# Changing a nanobody against a bacterial DUF503 domain-containing protein

Target sequence: MPAHCGVMTIELRFPEAQTLKDKRQVLHSLLDRLAARFNLSVAETDGNDLHQRAAIALACVANSPEHCREVLDKALALVESEPRAMVLSVEKEVG

Starting nanobody, the binder, numbered sequentially along the chain: QVKLQQSGGGLVQPGGSLRLSCAASESTVSNKPAGWYRQAPGNQRELVATISATDATRYADSVKGRFTISRDNAKNTVYLQMNNLEPGDTAVYYCNLIVRIRPGLDEDYWGQGTQVTVSS

Here is the predicted structure of the unmutated complex.
């Protein structure tokens, strides 16, 4: 197959966020950095009204499954570098 | 029900070291977010250190370079190594483990607390 798709869902907690505004500042900064650094579609998918939790999804298309995994792994490293967020879980599927 | 049993606290002189332990039962610690928090008298509970599901670690500015969070999956235990202790580190320390009950729902479990006292 000439095209492959990778999808990754990351669940996050923001332990120091006291308001929805606190969380959204961190989350939107993170989403902006992901979109700027990588050729990915990114979106918040759950937890919009929760001040300490969010779920995000990342998707990429590439000409090999290895490249999809490489992009998603690098994106995960960027998420892990954010000190105000804690990764609760990661699910990744490449097809 | 997940239970967290803490140990390793006590009285120590400034500059000393302690290692706090937090042993889990009825859940593993591997690949689960965990943390250490502390509460001094008259203060709110504050975050000290966290370890994420992917082993990323984070520290409060006041403890960076002195404290290390870690886990040992074989012993099912989360640790806080505390070096160069200062009187300001005096507090009750609580460990925390976050367990996913189902997608989108997680639950916090807390240890019973252990006293750390740093005084000359």

All structures and binding effects here are model predictions, and experiments might show something different.

## Step 1: P103→M

Predicted binding after P103→M is worse than that of the baseline, the best design so far, which for now is the starting nanobody. The change swaps a rigid proline in the binder's CDR3 loop for a flexible methionine. Neither version docks convincingly, so contacts cannot explain the loss.

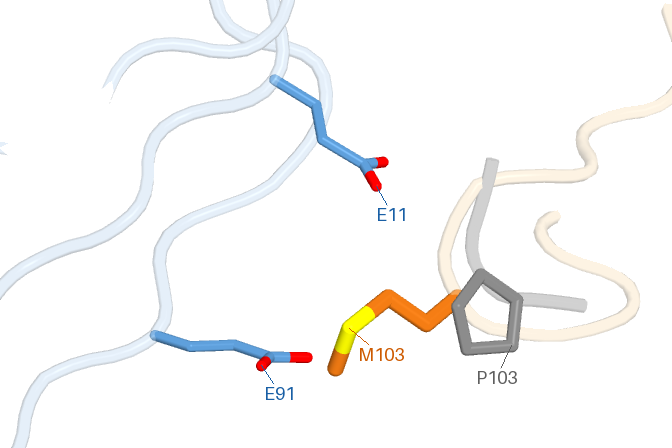
P103→M near target E11 and E91, with the old side chain in gray, the new one in orange and target residues in blue. Dashes in these pictures mark polar contacts in a single prediction; the text counts only contacts that most of the models share.

## Step 2: S52→N

For S52→N, the computed result is a loss relative to the baseline. A larger amide replaces a small hydroxyl in CDR2, but the binder's placement remains too uncertain to suggest a cause.

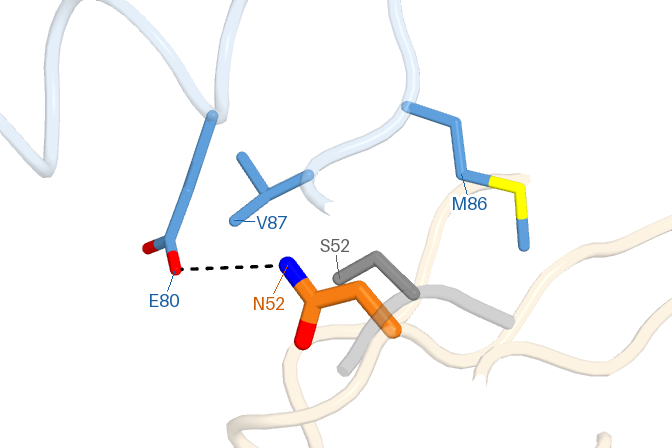
S52→N near target E80, M86 and V87.

## Step 3: D108→Y

When D108→Y is modeled, the complex is destabilized. CDR3 trades a negative charge for an aromatic ring, again with no reliable binding geometry to interpret.

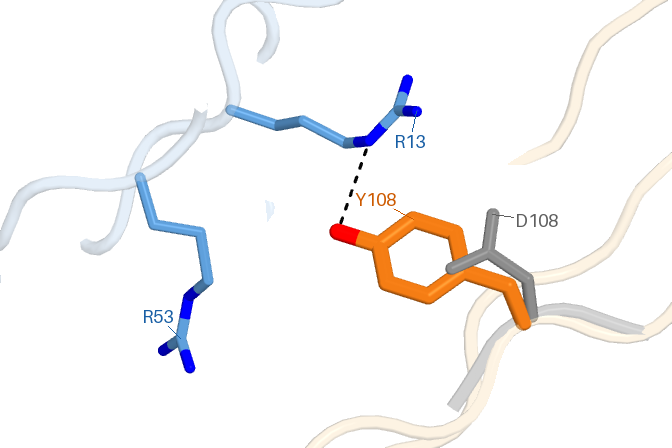
D108→Y near target R13 and R53.

## Step 4: R58→K

R58→K is predicted to bind more strongly than the baseline, and it is carried forward. The binder now settles into a credible position. K58, in CDR2, hydrogen-bonds to the backbone of target E80, E82 and A85 and rests against target P83.

These residues lie where a helix gives way to a loop. Helix ends expose carbonyl oxygens, and lysine's compact, positive tip may fit among them better than arginine's broad, flat one.

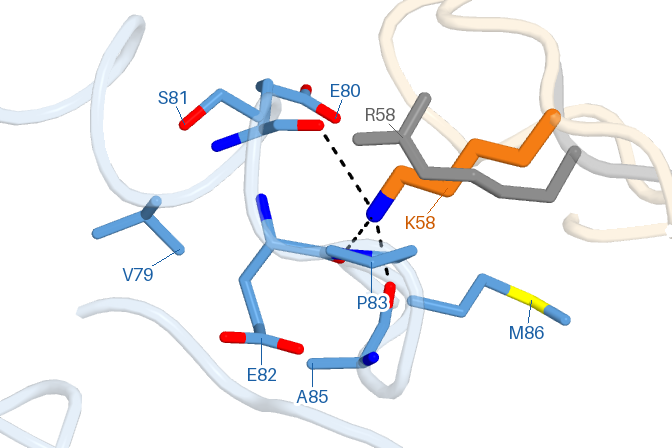
R58→K beside the target stretch from V79 to P83, with A85 and M86.

## Step 5: D106→Y

The D106→Y variant binds more strongly in the model and becomes the baseline. In CDR3, the aspartate forms a salt bridge with target R53 but sits close to target E11, another negative charge. Tyrosine hydrogen-bonds to target E11 and S89 and packs against E11 and L88. Binder S52 also gains a hydrogen bond to target E80.

The likely benefit is twofold: a repulsion disappears, and a ring with a polar tip suits this partly greasy, partly polar strand surface.

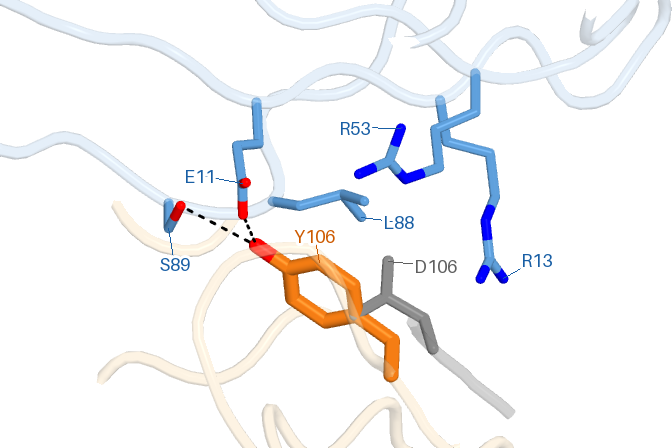
D106→Y among target E11, R13, R53, L88 and S89.

## Step 6: S52→L

With S52→L present, the binder's predicted hold loosens sharply. The serine hydrogen-bonds to target E80 and lies against V87. Leucine touches both but cannot make that bond.

Although binder T54 gains contact with target E80, binder P33 and T50 both leave target M86, and the backbone hydrogen bond between binder A53 and target V87 breaks. Leucine seems to pry CDR2 away from the target strand.

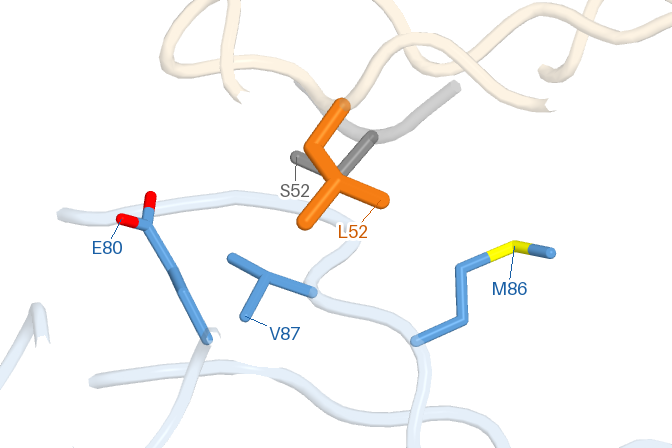
S52→L beside target E80, M86 and V87.

## Step 7: S52→T

Predicted binding after S52→T is worse than the baseline's. Threonine keeps a hydroxyl, yet only grazes target E80 and V87. Binder P33 again loses target M86, and binder A53 its backbone bond to target V87. Even an added methyl group appears to disturb the fit.

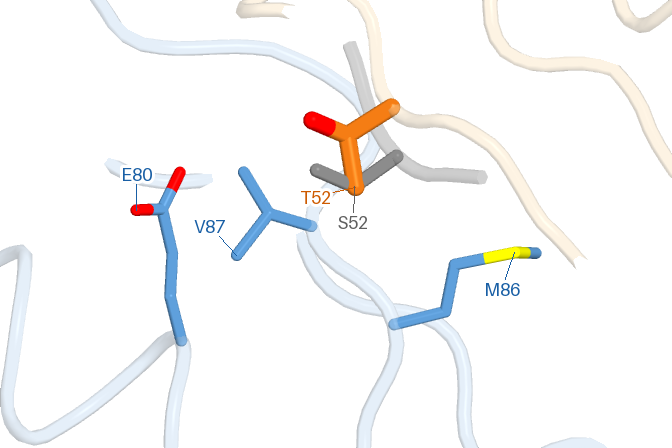
S52→T beside target E80, M86 and V87.

## Step 8: S52→F

Modeling S52→F shows a loss relative to the baseline. The ring lies against target E80, M86 and V87, but serine's hydrogen bond is gone. So are the contacts of binder P33 and T50 with target M86 and the backbone bond from binder A53. A side chain can touch more of the target while its neighbors touch less.

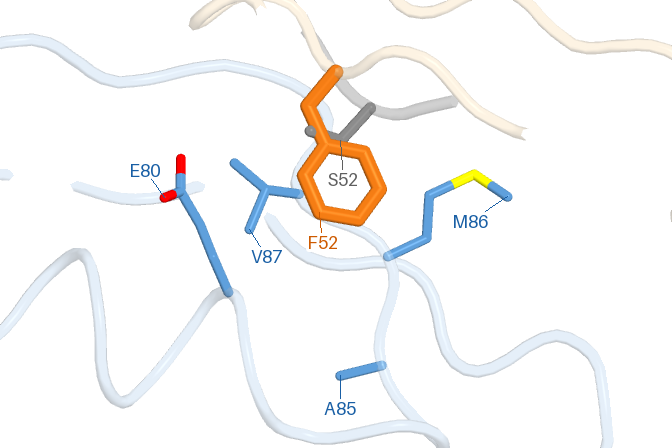
S52→F beside target E80, A85, M86 and V87.

## Step 9: G104→Y

When G104→Y is modeled, the complex is essentially unaffected, so the baseline stays. This CDR3 glycine uses its backbone to hydrogen-bond to target E11 and R53. Tyrosine keeps the E11 bond and adds packing against target E11, D46 and A55. The R53 bond is lost, as is the bond from binder S52 to target E80, so gains and losses may cancel.

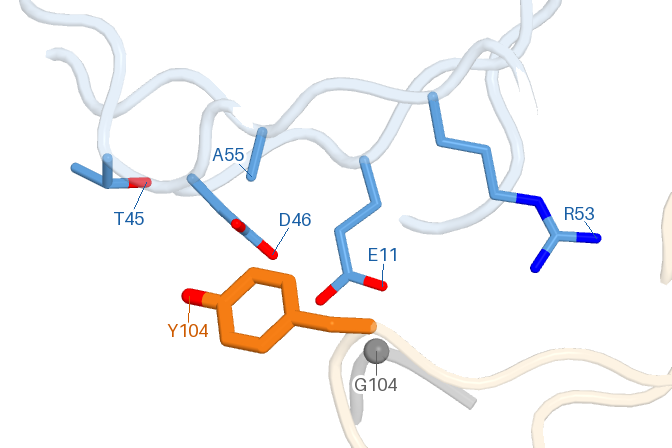
G104→Y among target E11, T45, D46, R53 and A55.

## Step 10: S52→V

Against the baseline, S52→V is computed to be weaker. Valine contacts target M86 in place of serine's partners, E80 and V87. Once more, binder P33 comes off target M86 and binder A53 loses its backbone bond. The branched side chain probably shifts the loop, as threonine seems to.

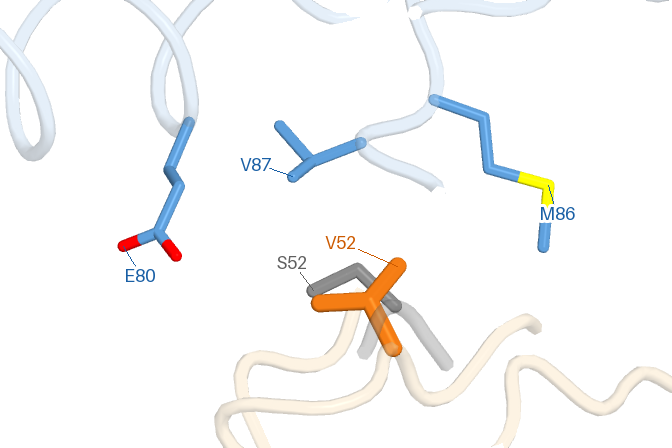
S52→V beside target E80, M86 and V87.

## Step 11: G104→N

All told, G104→N is predicted to bind about as well as the baseline, and it is not kept. Asparagine preserves the backbone bonds to target E11 and R53, and it both touches and hydrogen-bonds to target D46. The extra bond brings no clear benefit, perhaps because these polar groups are just as well served by water.

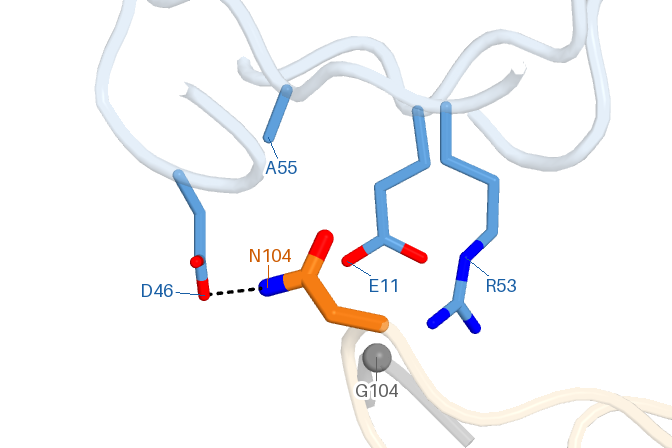
G104→N among target E11, D46, R53 and A55.

## Step 12: S52→N

With S52→N placed on the current baseline, the modeled hold loosens, as it does in the starting nanobody. This time there are contacts to read. Asparagine stays against target V87 but makes no hydrogen bond to E80. The contact of binder P33 with target M86 and the backbone bond of binder A53 vanish too, so being polar is apparently not enough here.

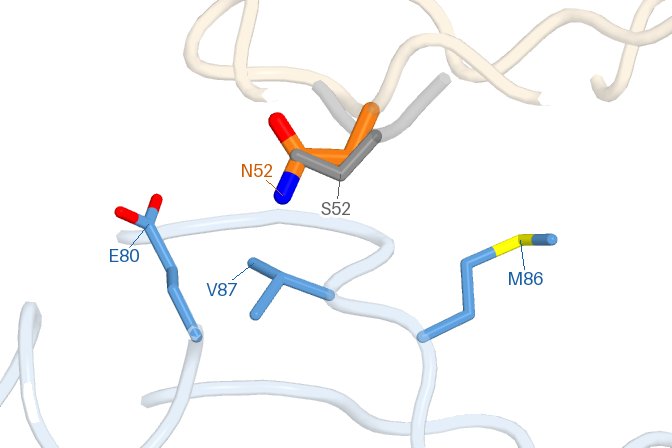
S52→N beside target E80, M86 and V87.

## Step 13: P33→V

After P33→V, predicted binding falls below the baseline's. In CDR1, valine covers the same target residues as proline, M86 and L88, and binder Y106 gains contact with target R53. However, binder A53 loses its backbone bond to target V87, and binder K58 slips off target P83. Proline's rigid ring may help hold the neighboring CDR2 in position.

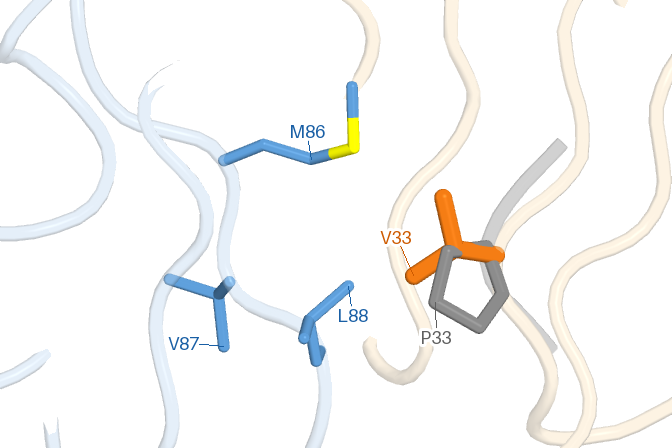
P33→V against target M86, V87 and L88.

## Step 14: G104→D

For G104→D, the prediction is a loss relative to the baseline. Aspartate has no lasting contact with the target, giving up glycine's backbone bonds to E11 and R53, although binder Y106 now touches target R53. Since the similarly sized asparagine is tolerated, charge is the likely problem: target E11 and D46 are both negative.

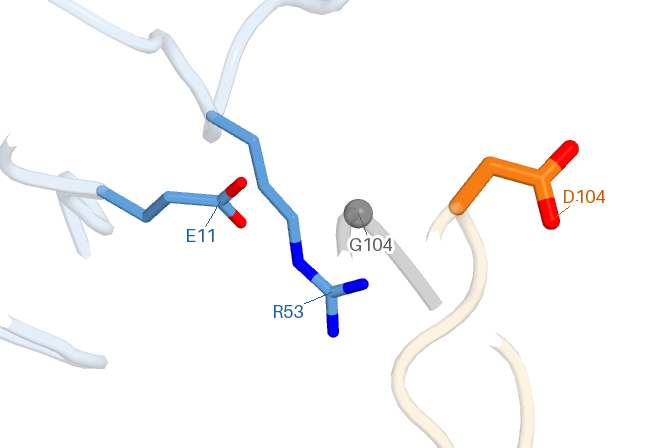
G104→D near target E11 and R53.

## Step 15: S52→D

Modeled with S52→D, the complex is about as stable as before, and serine stays. Aspartate keeps the contact with target V87 but not the hydrogen bond to E80, while binder Y106 picks up target R53.

Unlike the other replacements here, it leaves binder P33 on target M86 and preserves the backbone bond of binder A53. That suggests these neighboring contacts matter more than serine's own hydrogen bond. Why aspartate spares them when asparagine does not is unclear.

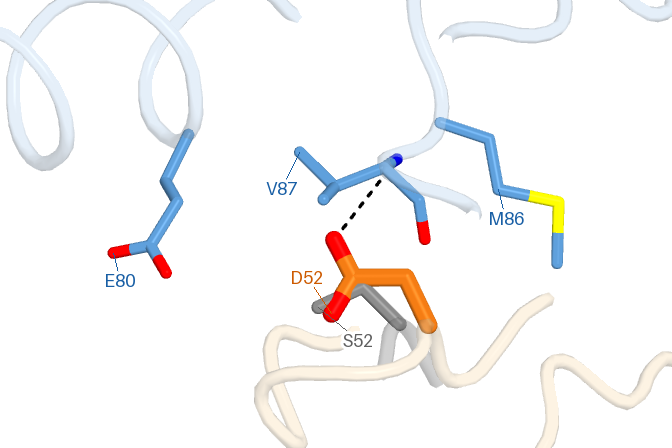
S52→D beside target E80, M86 and V87.

## Step 16: A56→V

A56→V comes out stronger than the baseline in the prediction and is carried forward. Both residues at this CDR2 position pack against target E80, and the larger valine may cover the glutamate's carbon chain more fully. Over in CDR3, binder Y106 gains packing and binder D108 a salt bridge, both with target R53. Part of the gain may therefore come from the whole binder seating differently.

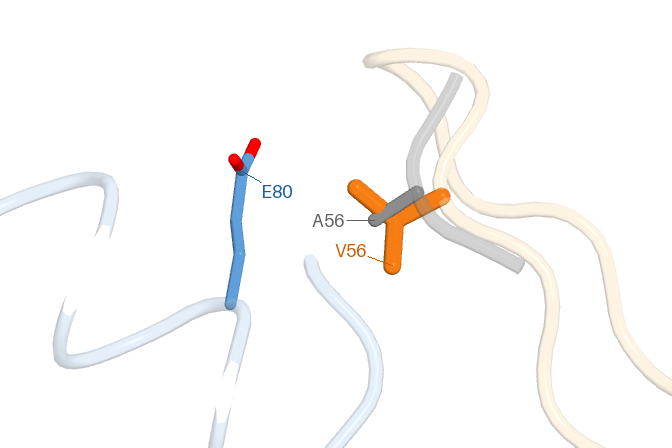
A56→V against target E80.

## Step 17: L105→V

Overall, L105→V binds no differently in the model, and the baseline is unchanged. This CDR3 leucine only brushes target R53, and the shorter valine makes no consistent contact. There seems to be little here to lose.

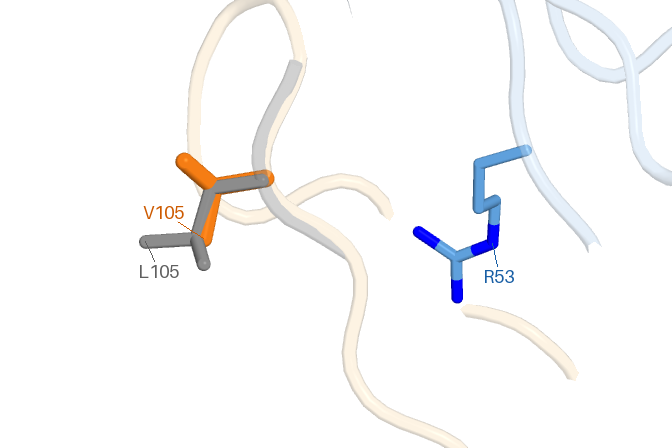
L105→V near target R53.

## Step 18: R100→L

With R100→L, the binder's predicted hold becomes far looser. The CDR3 arginine forms salt bridges with target E11 and E91 and lies against S89. Leucine, shorter and uncharged, keeps none of these contacts. The size of the loss suggests that pairing with these glutamates is a main anchor of the complex.

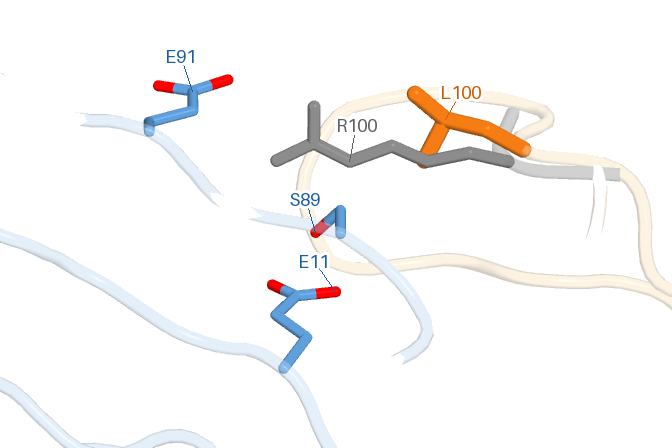
R100→L near target E11, S89 and E91.

## Step 19: Y106→D

Predicted binding after Y106→D, which restores the original residue, is worse than the baseline's. Aspartate forms salt bridges with target R13 and R53, and binder R100 gains a hydrogen bond to target S89. Tyrosine's bonds to target E11 and S89 go, along with its packing on E11, R53 and L88, and binder D108 loses its bridge to target R53. The new charge pairs apparently cannot replace a well-fitted ring.

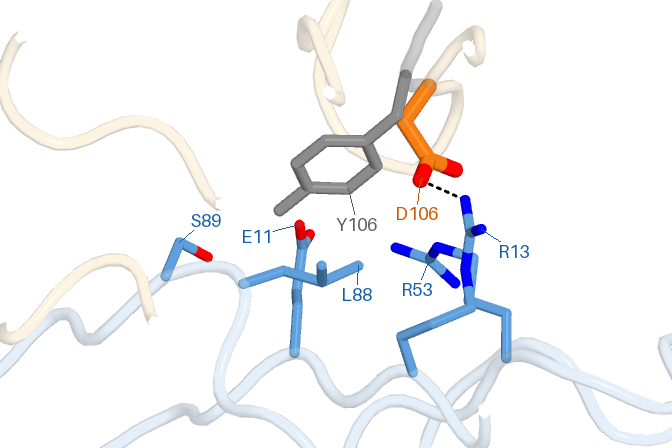
Y106→D among target E11, R13, R53, L88 and S89.

## The final design

The best design overall carries R58→K + D106→Y + A56→V. It is predicted to bind far better than the starting nanobody, with moderate confidence in the modeled interface.

Final sequence: QVKLQQSGGGLVQPGGSLRLSCAASESTVSNKPAGWYRQAPGNQRELVATISATDVTKYADSVKGRFTISRDNAKNTVYLQMNNLEPGDTAVYYCNLIVRIRPGLYEDYWGQGTQVTVSS

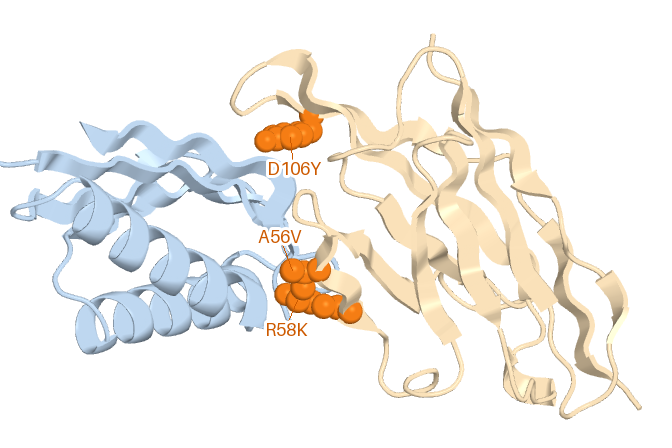
The final complex, with the target in pale blue, the binder in pale orange and the side chains that differ from the start as orange spheres.

## What this target wants from a binder

The predictions favor charge matching across the target's strands: a long, positive side chain at binder position 100 for target E11 and E91, and tyrosine at 106 to combine hydrogen bonding with packing on target L88. Binder D108 pairs with target R13 and R53 in the final model, while binder I98 lies against R13 and L88.

Around the target's helix end, they favor lysine at binder position 58 for the exposed backbone and valine at 56 against target E80, which also hydrogen-bonds to binder T54. Along the adjoining strand, they favor keeping binder P33 and T50 on target M86, and the backbone of binder A53 bonded to target V87. Serine at binder position 52 allows this, and aspartate is the only tested substitute that matches it.

The models argue against bulky, branched or amide side chains at binder position 52, valine at 33, a negative charge at 104 or 106, and loss of the arginine at 100. The neutral changes tried at 104 and 105 are tolerated but bring no predicted gain.